# Designing a minibinder against ribosomal-protein-alanine acetyltransferase

The target was ribosomal-protein-alanine acetyltransferase from Eubacteriales.

Target sequence: MVSYEIRGMRQEDIPQMAAIEKLVFPTPWSEAAFRSELEDNAMAQYLVLVTEKEPQEVLAYGGLWKIFDEGHITNIAVHPKAQGQQLGRLLVHAMIQWSWAQGLSHMTLEVRQGNLRAIDLYKRAGFREVGVRPGYYEENHEDALIMWLHREGQQNPKADEEGTAKDEG

Starting binder: MFTIDAEETFEELKSYVPERERYRVFLFLRFFMISHQESDEEGRKIIEKIYLDFKEKVKSGKYENLNDLLKKLRQ

Co-folded model of the target and the binder:
């Protein structure tokens, strides 16, 4: 049985986080970028996922910025060797729980329109597509989807319960 | 009346910023916008000054990293 731990990022995690970035993203963040977020950005919060048996081995991480009552997910990455074990879902749920515990009322993110796996993961966590930035990603003119999640009871209720839909116009 | 519109400003600035930094630029702009909305008159003037300096530095590239600009808000 594999037991996982989710904890705050530490200085010693940064080389592994940057290594995962290079494996997962075409334009990876550097170690200096992660260090700057840890040391110089009080709005930023990073969580790492490790195993209890090897708590120094980073398998996944996620970052967010806290802006007033909004949590803005900046990145989520799972090491390729650990993919297929639902670790991304576990991490997203932990980030949501952390955000609600901090008193945040909303979460949001932007994701490539073609990243169907990430979009499905976010939808299963309750995020909804609310907008688009056309041609946002320059290398292939891909749109960025804007997704939001609102804490229960924090949405702008228009009228009836049960989420009766009204045309918004 | 001075207003800060994060989306409008982001469209103005995005071509000056590498793709990997754009979301962070947008987040700074959203922070300035909400901070401005939530401040009294004196606070708004301070935020306006920092916001204008941020825009100038992004366009000129005269910064070592974007988090250096956050340090001005603490001072």

All structures and binding effects described here were computed, and would need confirming by experiment.

## Helices 2 and 3

The first design, p.Arg20Lys, scored far below the starting binder. Arg20, on the binder's helix 2, had only grazed target Thr27, Pro28 and Trp29, yet with lysine the model found no reliable binding arrangement. The positive charge was preserved, so arginine's reach or flat guanidinium group may have mattered, though such light contacts hardly explained the drop.

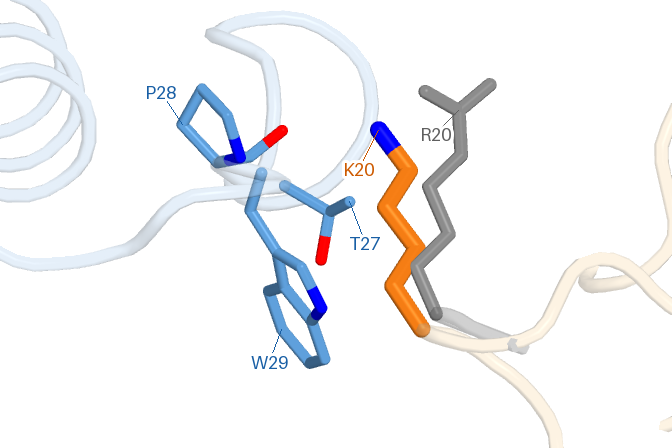
The p.Arg20Lys variant laid onto the earlier design's pose near target Thr27, Pro28 and Trp29, with the old side chain gray, the new one orange and target residues blue. Throughout, dashed lines are the polar contacts of just the one model drawn; the description keeps to bonds found in a majority of the models.

The mutation p.Leu27Phe was predicted to be severely damaging. Binder Leu27 had nestled against target Trp65, Ile67 and His72, whereas the phenylalanine version could not be placed with confidence. A rigid ring was probably a poor fit for this space.

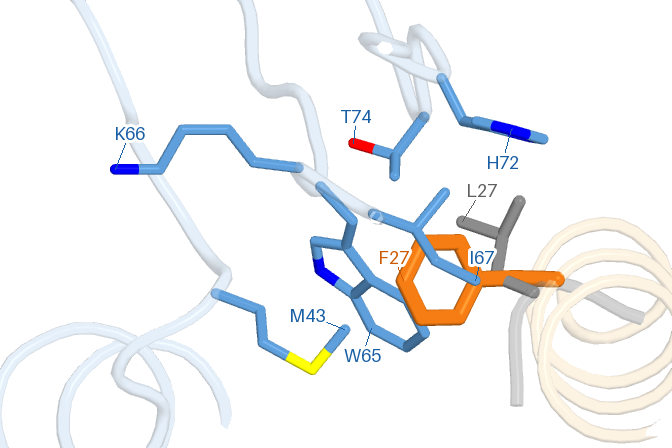
Close-up of p.Leu27Phe with target Trp65, Ile67, His72 and neighbors.

On helix 3, p.Arg44Lys was expected to enhance affinity, and this design became the incumbent. Neither side chain touched the target consistently, so the interface offered no explanation.

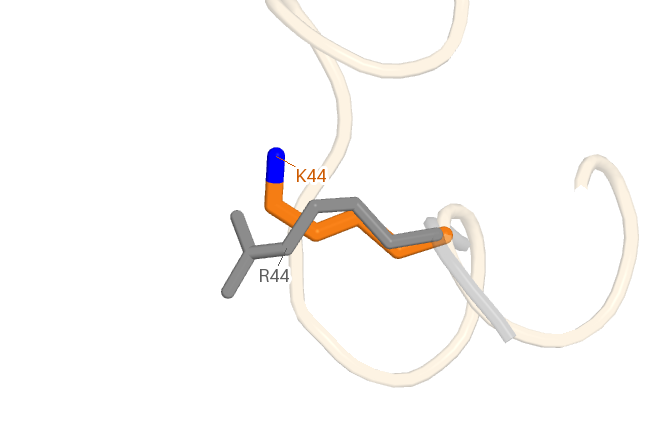
Close-up of p.Arg44Lys, with no target residue near enough to draw.

Back on helix 2, p.Arg22Tyr made binding much less likely, by the model. Binder Arg22 had rested against target Tyr136 and Glu138, forming a salt bridge with the latter. The tyrosine design had no dependable pose, plausibly because a neutral ring could not replace that charge pairing.

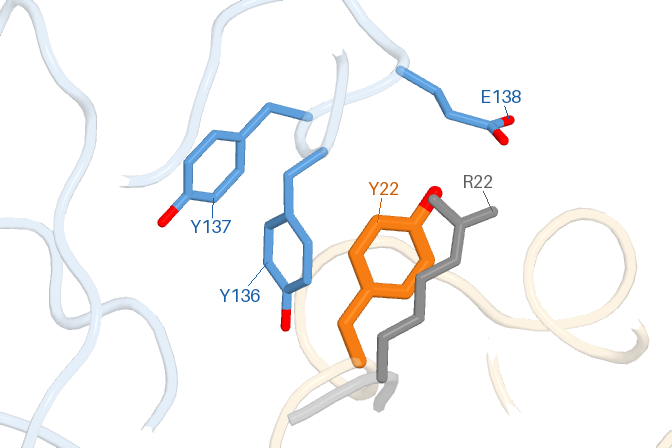
Close-up of p.Arg22Tyr with target Tyr136, Tyr137 and Glu138.

With p.Arg30Asn, predicted affinity fell sharply. The binder's arginine had formed a salt bridge with target Glu70, and its replacement left the model unsure how the proteins would meet. Asparagine, short and uncharged, presumably lacked both the reach and the attraction.

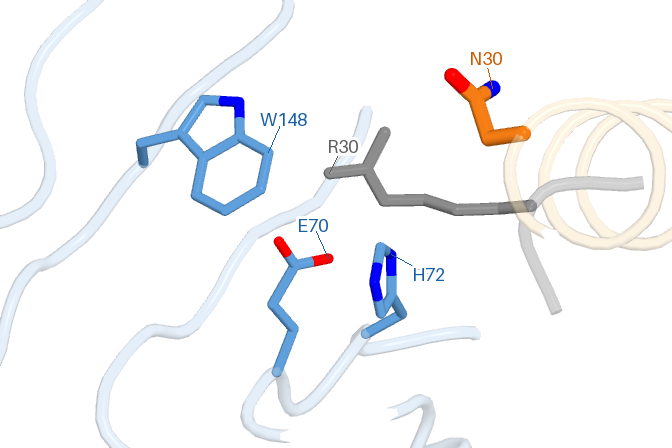
Close-up of p.Arg30Asn with target Glu70, His72 and Trp148.

## Around target Phe68 and Ser36

The p.Glu38Asp design scored below the incumbent. Both acids merely brushed target Phe68 from helix 2. Binder Ser35 lost its contact with that ring, although binder Arg20 gained one with target Phe25 and binder Tyr23 gained packing and a hydrogen bond with target His72. Aspartate favors helices less than glutamate does, which may have unsettled this stretch.

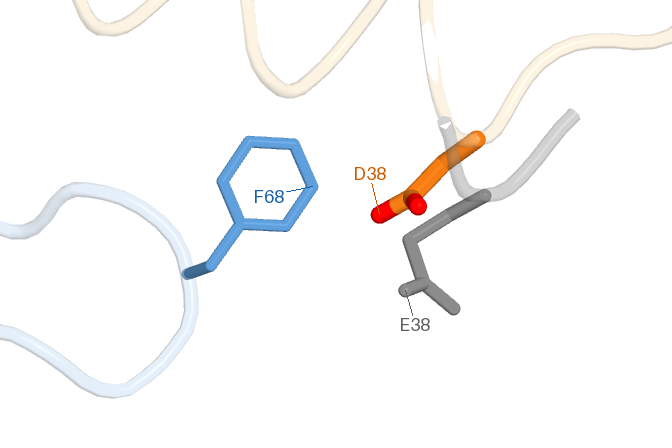
Close-up of p.Glu38Asp with target Phe68.

One helical turn away, p.Ile34Leu was predicted to be advantageous and joined Lys44 in the incumbent. Both side chains lay against target Phe68, and the only new interaction brought binder Asp68 near the like-charged target Asp40, hardly an obvious benefit. Leucine may have suited the helix better, or met the ring at a better angle.

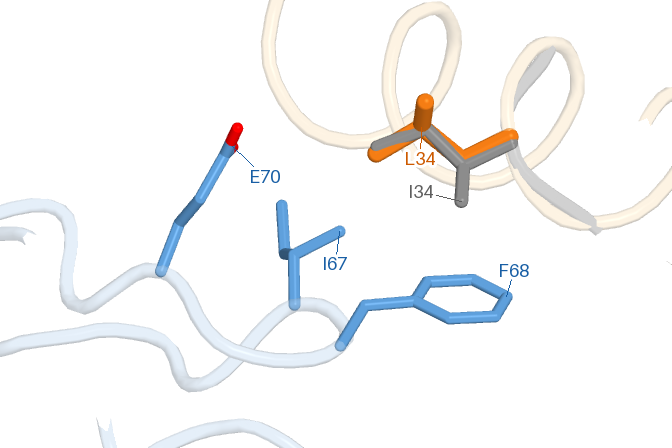
Close-up of p.Ile34Leu with target Ile67, Phe68 and Glu70.

On helix 4, p.Asn67Tyr was expected to reduce affinity greatly. Binder Asn67 had hydrogen-bonded to target Ser36 and Glu37 while touching target Asn41. Tyrosine kept the Glu37 bond and spread across target Ser36, Asp40, Asn41 and Trp65, but gave up the Ser36 bond. Binder Ser35 also slipped off target Phe68. The extra surface apparently could not replace a compact polar fit.

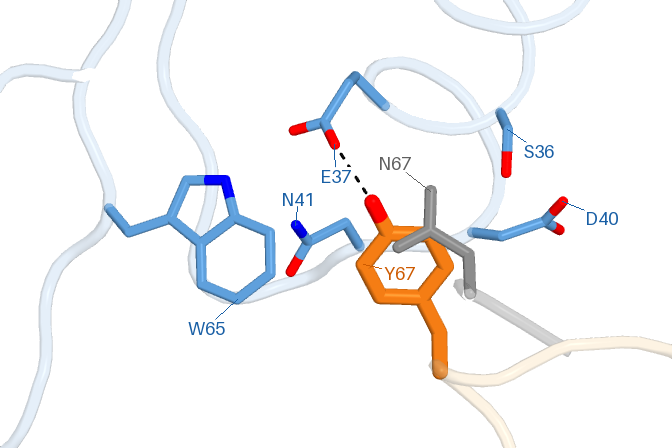
Close-up of p.Asn67Tyr with target Ser36, Glu37, Asp40, Asn41 and Trp65.

The charge reversal p.Glu38Arg scored above the incumbent and was carried forward with Lys44 and Leu34. Glutamate and arginine both leaned on target Phe68 in this comparison, and binder Arg20 gained contact with target Thr27. Alongside the aspartate result, this suggested a preference for a long side chain, perhaps helped by positive charge near an aromatic ring on a largely acidic surface.

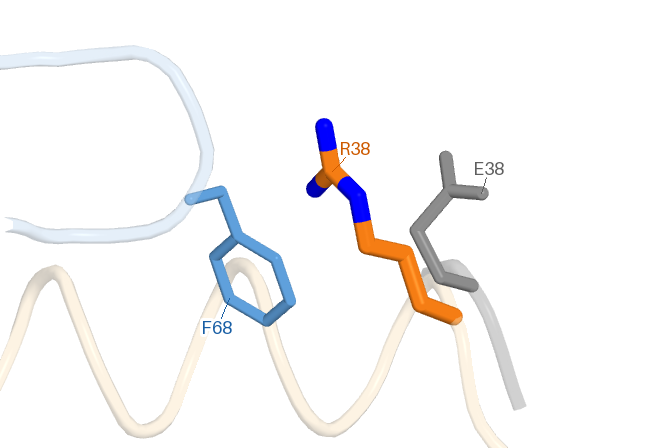
Close-up of p.Glu38Arg with target Phe68.

## The aromatic surface facing helix 2

By the model, p.Phe28Ile was less likely to bind. Isoleucine still met target Trp65, as phenylalanine had, but salt bridges disappeared between binder Glu19 and target Arg112 and between binder Arg24 and target Glu37. Binder Leu70 also left target Asn41. The larger ring may have helped seat the whole binder.

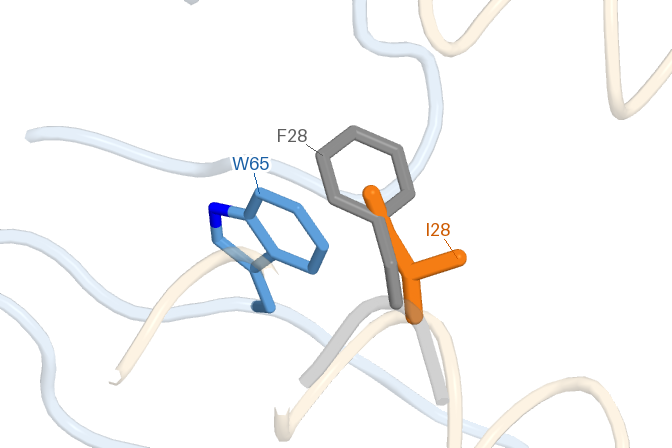
Close-up of p.Phe28Ile with target Trp65.

The p.Arg24Lys design fell far below the incumbent in predicted affinity. Lysine reproduced arginine's packing against target Trp29 and Trp65 and its salt bridge to target Glu37, so the contacts did not account for the loss. One possibility was that a flat guanidinium group suited the tryptophan rings better than a small ammonium tip.

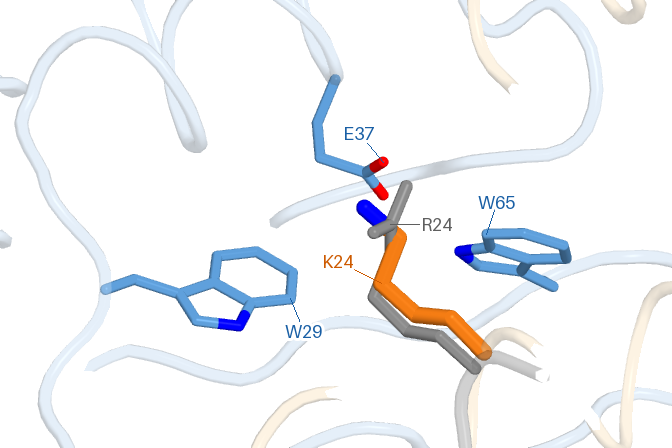
Close-up of p.Arg24Lys with target Trp29, Glu37 and Trp65.

The mutation p.Ser35Trp was predicted to be tolerated, scoring about level with the incumbent, and was not kept. Tryptophan contacted target Phe68 just as serine had, while binder Arg30 picked up target His72 and Trp148. The position seemed to have room for bulk without rewarding it.

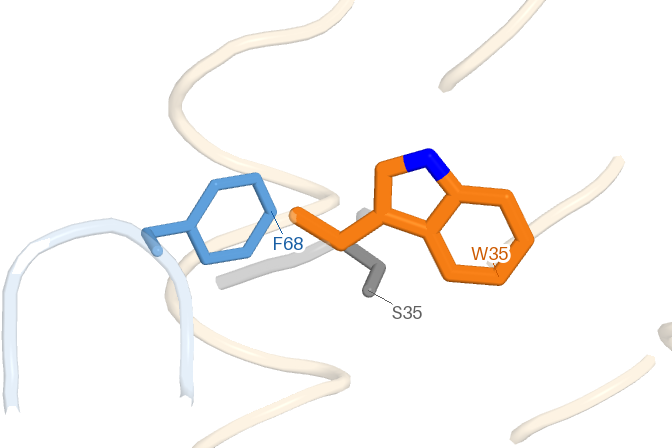
Close-up of p.Ser35Trp with target Phe68.

For p.Leu27Lys, the model expected a large loss of affinity. Lysine retained leucine's contacts with target Trp65 and His72, lost Ile67, and reached target Thr74 and Glu110, forming a salt bridge with the glutamate. Binder Tyr23 meanwhile lost its contact with that same Glu110. Burying a charge probably cost more than the bridge repaid. With phenylalanine also disfavored, the site appeared to select for both shape and hydrophobicity.

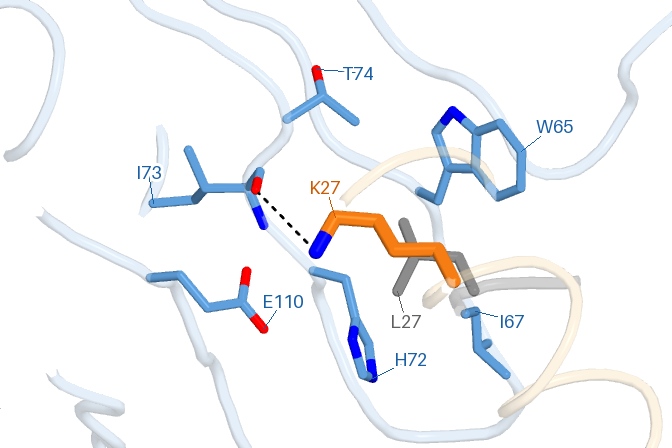
Close-up of p.Leu27Lys with target Trp65, Ile67, His72, Thr74 and Glu110.

## The flanking helices 1 and 4

On helix 1, p.Glu7Trp was predicted to be strongly damaging. The binder's salt bridge to target Arg133 gave way to packing against Arg133 and Tyr136. Binder Phe10 lost its hold on target Arg133, and binder Glu19 parted from target Arg112 and Tyr137. The indole likely disturbed its neighbors as well as removing a complementary charge.

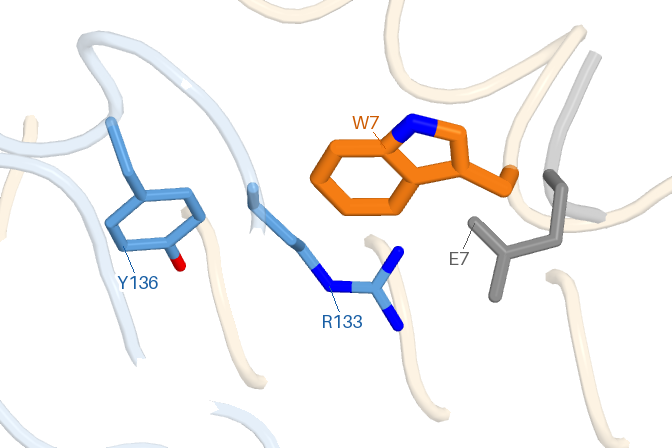
Close-up of p.Glu7Trp with target Arg133 and Tyr136.

The p.Asn67Gly design scored below the incumbent. In place of asparagine's hydrogen bonds to target Ser36 and Glu37 and its contact with Asn41, glycine offered only a faint touch on Ser36. Binder Leu70 also lost target Met43. Like tyrosine, glycine lacked the Ser36 bond, suggesting that a small hydrogen-bonding side chain suited this spot.

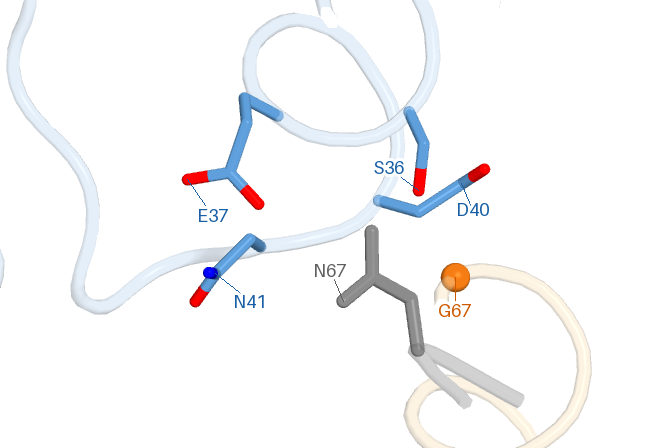
Close-up of p.Asn67Gly with target Ser36, Glu37, Asp40 and Asn41.

## What the predictions favored

The best design, p.Ile34Leu/p.Glu38Arg/p.Arg44Lys, scored far above the starting binder and had a confidently modelled interface.

Final binder: MFTIDAEETFEELKSYVPERERYRVFLFLRFFMLSHQRSDEEGKKIIEKIYLDFKEKVKSGKYENLNDLLKKLRQ

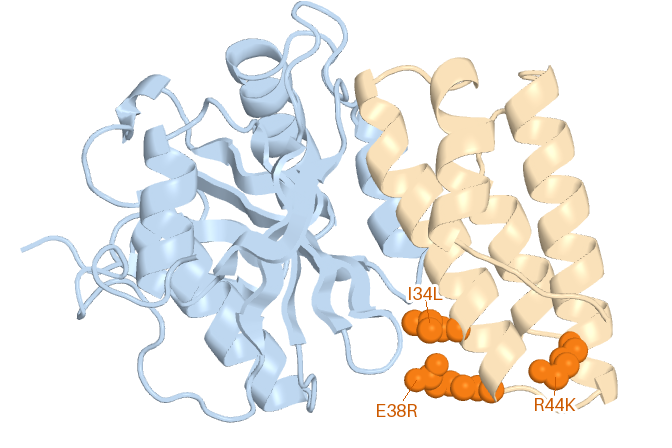
The whole final complex, with the target pale blue, the binder pale orange and the side chains that differ from the start as orange spheres.

Helix 2 carried most of the interface. At its center, the predictions favored binder Leu27 against target Trp65, Ile67 and His72, with aromatic Phe28 also meeting Trp65. Binder Tyr23 and Phe31 extended this packing but were never varied. Beside target Phe68, the model preferred leucine at binder position 34 and arginine at 38, while 35 accepted serine or tryptophan. Lys44 was favored away from the interface, for no evident reason.

Around that core, the predictions called for arginines at binder positions 20, 22, 24 and 30, which in the final model paired with target Glu21, Glu138, Glu37 and Glu70, respectively. On the flanks, they favored acidic binder Glu7 opposite target Arg133, and compact, polar binder Asn67 bonding to target Ser36 and Glu37.

The changes to avoid, by the model, were lysine at binder positions 20 and 24, neutral replacements at 22 and 30, a ring or a charge at 27, a smaller aliphatic group at 28, aspartate at 38, a bulky aromatic at 7 or 67, and glycine at 67.